User: The target is the copper chaperone PCu(A)C from Roseibium: MLVFAFSMAPASAGDNHSAHGKALSGDLSIMAAMSPAPAPGVGSVAVYLTFSNKSDRDVQLVAAESPAFAMGHMHKTVMTDGIMTMEPVAQITVPVGGSVMFEPNGLHIMLMGPKQSFTAGDRFPLTLILDTGKQVDTHVSVVKPGEVMVHDHGSMKMN

The starting minibinder is: SSEQEKVDMVLTLLQIARETGLLDNPNLKIKVKDEDGNEIEIDVAPSGLSVEDVKEKVKKVFQ

Co-folded model of the target and the binder:
Amino acid sequence: MLVFAFSMAPASAGDNHSAHGKALSGDLSIMAAMSPAPAPGVGSVAVYLTFSNKSDRDVQLVAAESPAFAMGHMHKTVMTDGIMTMEPVAQITVPVGGSVMFEPNGLHIMLMGPKQSFTAGDRFPLTLILDTGKQVDTHVSVVKPGEVMVHDHGSMKMN
Amino acid sequence: SSEQEKVDMVLTLLQIARETGLLDNPNLKIKVKDEDGNEIEIDVAPSGLSVEDVKEKVKKVFQ
């Protein structure tokens, strides 16, 4: 009996429901994942998204990967005194009930070594990996450069 | 991290700067740090940088 899952997980019921247990992947979600199409000759893309944690504990994002690219990293961009700095981020904590936004001039995922070309309207898969090894999957929409900042996501999930 | 990885980081950061309007700053500098702690800082020319310009600037730092 896999309470939740129909889901299958272990625990809850009684009531213990760990009803939650599993991986209720619905407790962790990715929204609005978008990537501006790279300019000609650029061998990488930036990905922006919102990651939300509705589980019962803090989680840490430690990696981002896509089979459409050779590798992925998390970075942050900081502007200080006329210097725009991109630096690696090894892990990001998302507190219980919180969310983190990847956005231009802030956090982003950088995917390098594309295995195909990408233009606006294309999509590619992305997986975020937690420190526990749990994976959260989504698809990234490739958009025209500049649309990330002005695009209104009318299908945002509100609960 | 390779020379090409740094080129790609610089080019991605320049695209971010263009999309957010920061290339209007004539004194903008771009700095990228890799996971090994290596850094590259590049002045962005008022006329912008081509892919080839970035490759050349990165190669110069890593001679």

Advisor: All structures and binding outcomes here are computed predictions, not measurements.

User: Verdict on L22I, N25M and K29E in the binder?

Advisor: Predicted detrimental, so the start remains the reference. I22 and E29 preserve the old contacts, and M25 adds one with target M79, so these positions leave the decline unexplained. Elsewhere, packing against target P88 and G41 disappears.

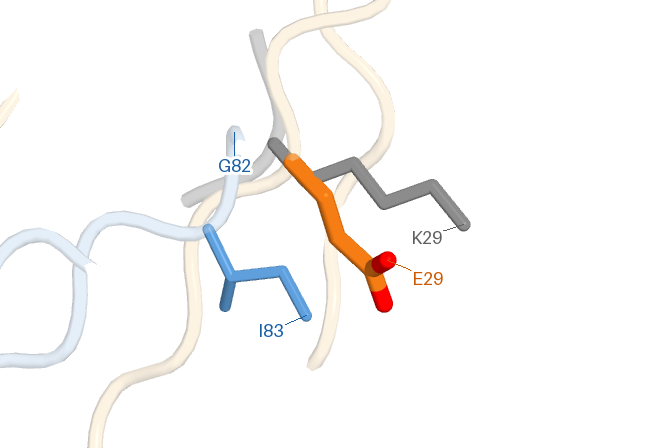
K29E beside target G82 and I83, with the old side chain gray, the new orange and target residues blue. Each close-up shows one of several predicted models, with close polar atoms joined by dashes; the discussion ignores those that don't recur across predictions.

User: Do E19I and K31H tend to improve or spoil binding?

Advisor: They are predicted to spoil it. I19 adds target V148 to its partners. H31 keeps the backbone pairing with the target's strand but loses target I83, which may suit lysine's longer reach.

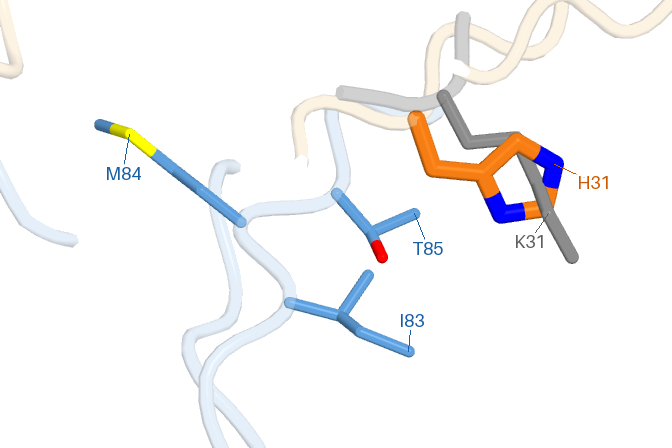
K31H beside target I83, M84 and T85.

User: Hypothetically, would K31F and D34L make binding worse or better?

Advisor: Far worse, as modelled. L34 only grazes target P88, as aspartate does. F31 loses target T85, suggesting that a ring fits this strand less well than flexible lysine, though neither substitution is isolated.

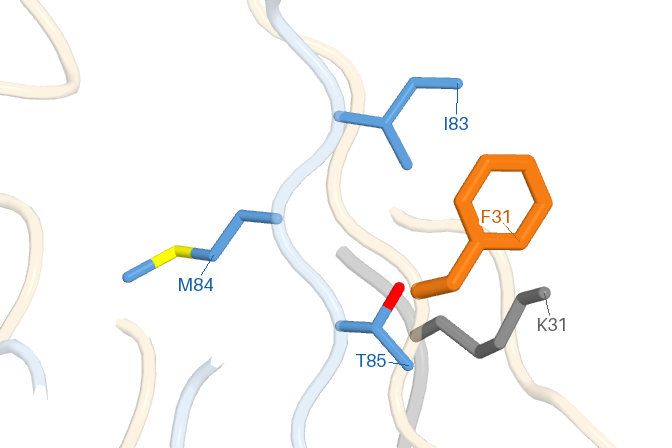
K31F beside target I83, M84 and T85.

User: Characterise the effect of L13I with E19D.

Advisor: Neutral: predicted binding is about the same, and the reference stays. I13 retains target M84 and M86 and adds T85. D19 trades packing on target P36 and P145 for a hydrogen bond to the G146 backbone.

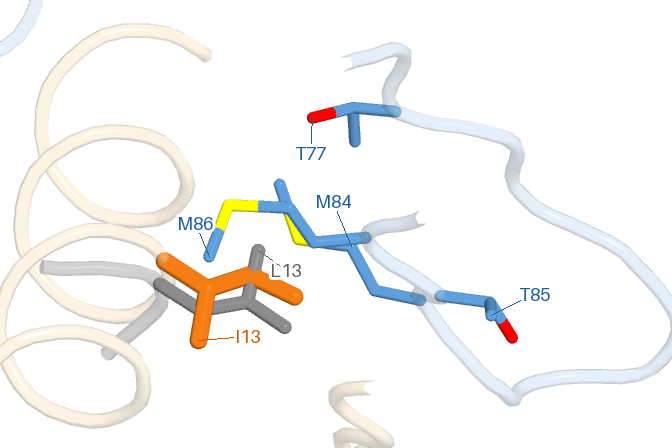
L13I beside target M84, T85 and M86.

User: Verdict on A17E with E35D?

Advisor: Strongly detrimental, by prediction. D35 exchanges target P88 for a hydrogen bond to H73. E17 still touches target M84, but binder I16 and L22 no longer do, so a larger, charged residue may disrupt this hydrophobic cluster.

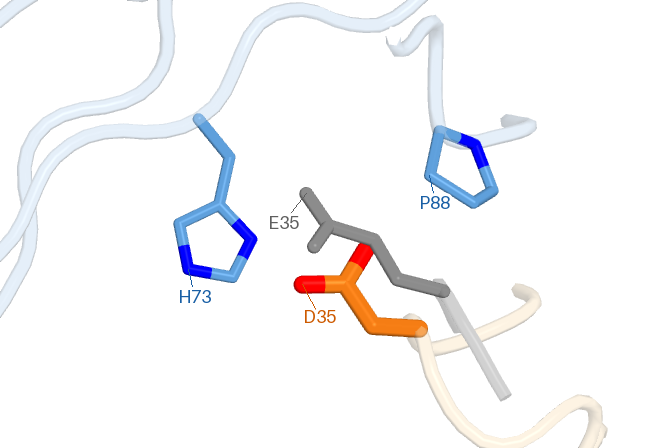
E35D beside target H73 and P88.

User: Do T12N, Q15I and E35I improve or spoil binding?

Advisor: They are expected to spoil it badly. N12 keeps the hydrogen bond to target S44 but leaves M86 and M110. I15's side chain cannot hydrogen-bond to the target's A37 backbone, and I35 scarcely reaches target P88. Any of these losses could contribute.

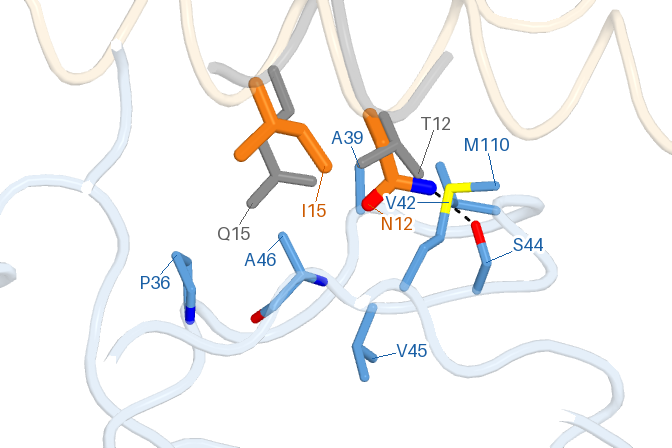
T12N and Q15I near target A39, S44 and M110.

User: Would A17K and E19I make binding worse or better?

Advisor: Much worse, in the prediction. I19 again gains target V148, but binder K17 and I16 both lose target M84. Together with the A17E mutant, this suggests that helix position 17 accommodates long, charged side chains poorly.

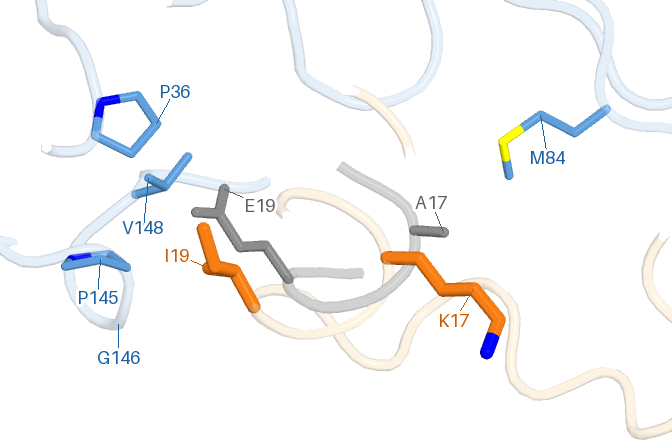
E19I and A17K near target M84, P145 and V148.

User: Characterise E19K with E35N.

Advisor: Unfavourable: predicted binding suffers. N35 hydrogen-bonds to target H73 instead of resting on P88, while K19 gives up target P36 and P145. The binder helix also loses hydrogen bonds to target S44, perhaps loosening its hold.

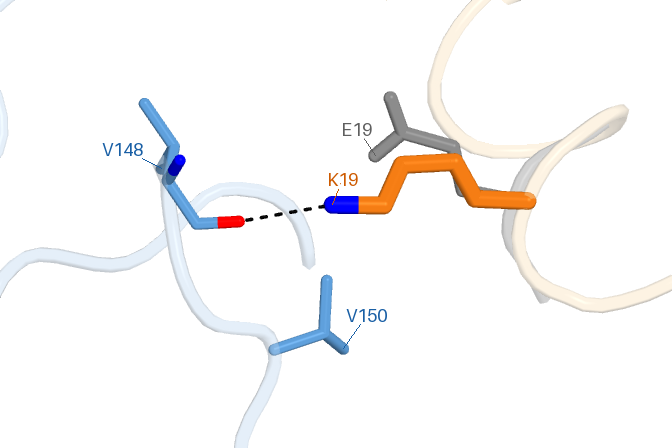
E19K near target V148 and V150, with the old binder overlaid on the new pose.

User: Verdict on M9K, T12Q and E19A?

Advisor: Predicted detrimental. K9 retains target M86 and M110 but loses H75, Q12 adds target A46, and A19 has no stable partner. The losses along the helix may outweigh the gain.

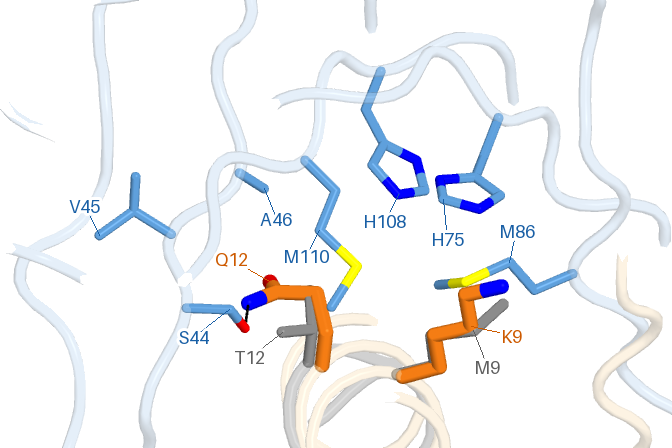
T12Q and M9K near target A46, H75, M86 and M110.

User: Do E19S, D34S and E35P help or harm binding?

Advisor: They are predicted to harm it greatly. S19 loses target P36 and P145, while positions 34 and 35 meet target P88 much as before. Proline might strain the binder's loop, but the contacts hardly explain so large a drop.

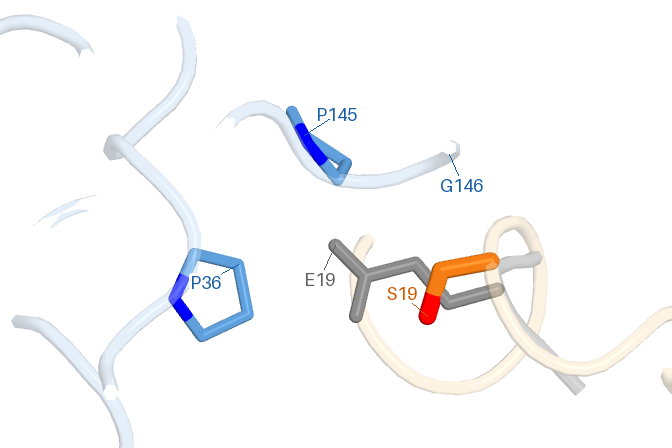
E19S near target P36, P145 and G146.

User: Would D8G, I16M and L22F make binding worse or better?

Advisor: Worse, as computed. G8 loses the side-chain hydrogen bond to target G43, and glycine generally destabilises helices. M16 exchanges target M84 and P104 for H108. F22 gains target G82 and I83, but may displace binder L28, which loses target M79.

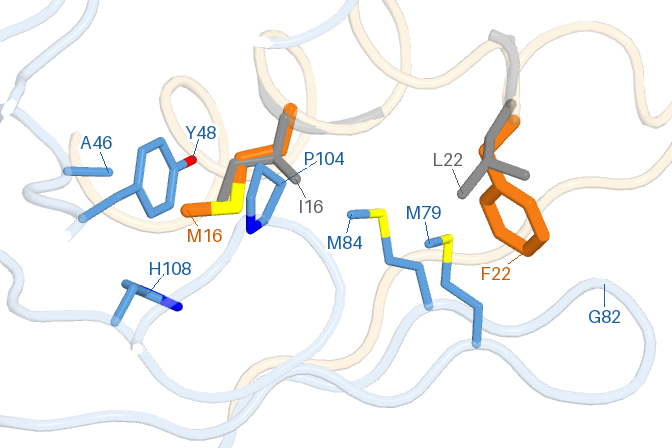
I16M and L22F near target M79, M84, P104 and H108.

User: Characterise D8E, K29R and D34L.

Advisor: Favourable: predicted binding improves, and this mutant becomes the reference. The longer E8 side chain hydrogen-bonds to target S44 instead of G43, while binder T12 gives up its own bond to that serine. R29 and L34 keep the old contacts. Binder I16 gains target H108 and binder V32 gains target M86, so broader packing may help, though no single substitution can take the credit.

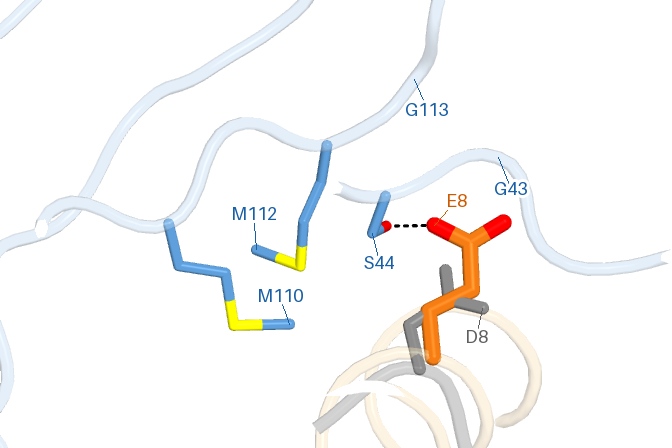
D8E beside target G43, S44 and M112.

User: Verdict on L13K with E35L?

Advisor: Predicted to be severely detrimental. L35 adds target H73. K13 hydrogen-bonds to target H75 and H108, but both it and binder I16 lose target M84. The new bonds probably cannot repay placing a charge among methionines.

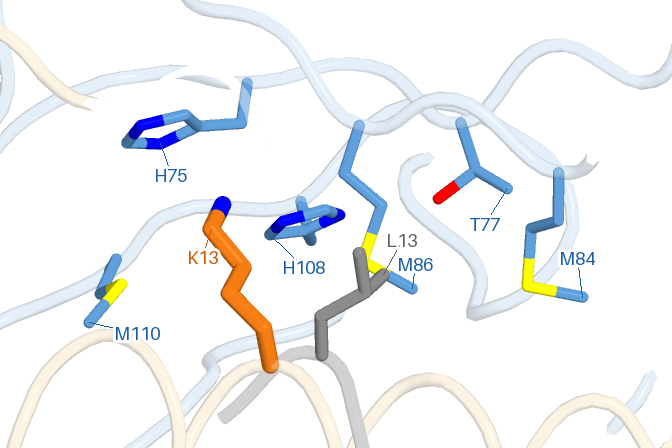
L13K beside target H75, M84, M86 and H108.

User: Do M9K and D24K improve or spoil binding?

Advisor: They are predicted to improve it, and both join the reference. K9 keeps target M86 and M110 and adds M112, plausibly through its long hydrocarbon stem. Position 24 has no lasting contact before or after. M9K also appears in a poorer mutant, so its value may depend on the accompanying substitutions.

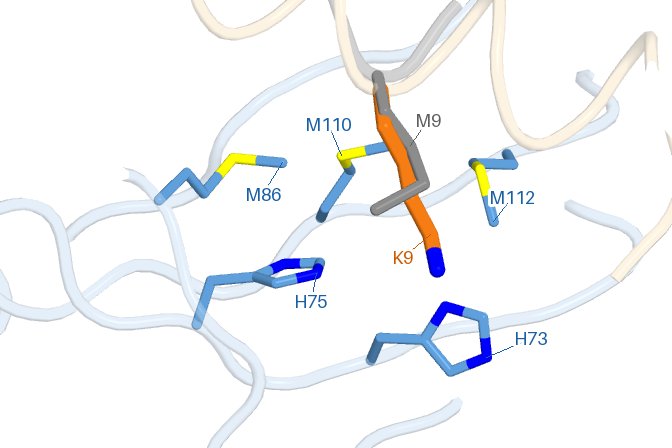
M9K beside target M86, M110 and M112.

User: Would E19L, L22A and K55R make binding worse or better?

Advisor: Better, as modelled, and all three enter the reference. L19 keeps target P145 but loses P36, A22 merely brushes target M84 where leucine packs, and position 55 remains out of contact. The interface thins, so contacts do not explain the gain.

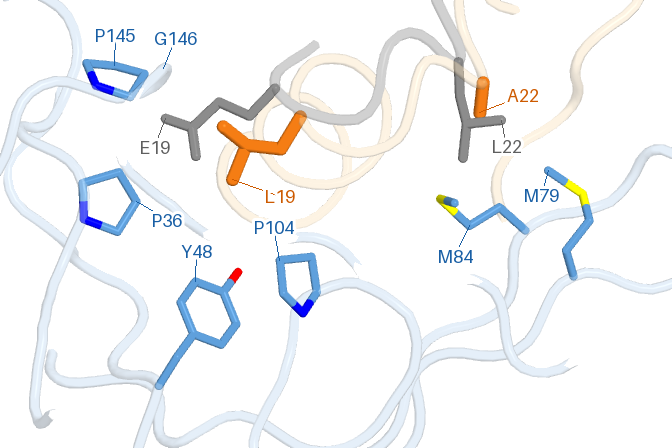
E19L and L22A near target P36, M79, M84 and P145.

User: Characterise Q4E, T12N and K57A.

Advisor: Neutral: predicted binding hardly changes, so the reference stands. N12 retains target M110 and adds a hydrogen bond to H108, while positions 4 and 57 stay off the interface. Keeping that methionine contact may distinguish this from the earlier T12N mutant.

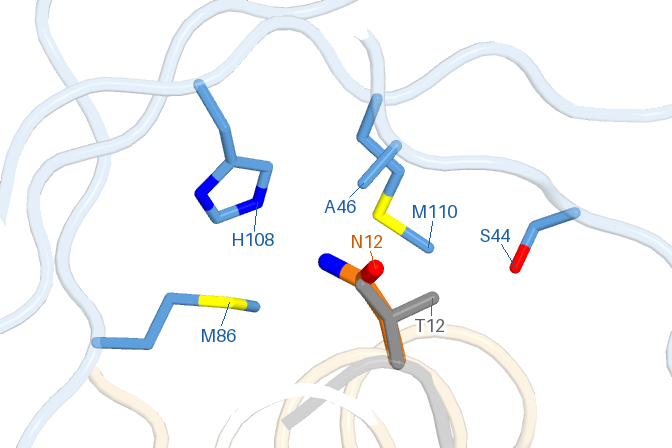
T12N beside target S44, H108 and M110.

User: Which design is best overall?

Advisor: The one carrying D8E, M9K, E19L, L22A, D24K, K29R, D34L and K55R, which has a confidently modelled interface and is predicted to bind far better than the start: SSEQEKVEKVLTLLQIARLTGALKNPNLRIKVKLEDGNEIEIDVAPSGLSVEDVREKVKKVFQ

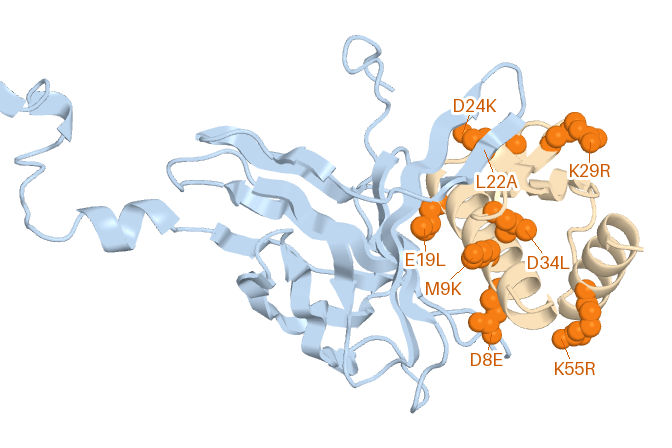
The final complex, with the target pale blue, the binder pale orange and substituted side chains as orange spheres.

User: What does this target want from a binder?

Advisor: The predictions favour a strand paired with the target's own, alongside a helix covering its methionines. Binder positions 29, 31 and 33 make backbone hydrogen bonds with target G82, M84 and M86. Lysine suits 31, lying across target I83 and T85, and 33, forming a salt bridge with target E87.

On the helix, they favour glutamate at 8 for target S44, a long side chain at 9 and packing from 12 against target M110, and leucine or isoleucine at 13 for target M84 and M86. The best design also keeps Q15 bonded to the target's A37 backbone, I16 against target M84, P104 and H108, and a small A17, with L19 on target P145.

They argue against charges at binder positions 13 and 17, rings at 31, glycine at 8 and replacing E35. Each appears only alongside other substitutions, so these cautions are inferences.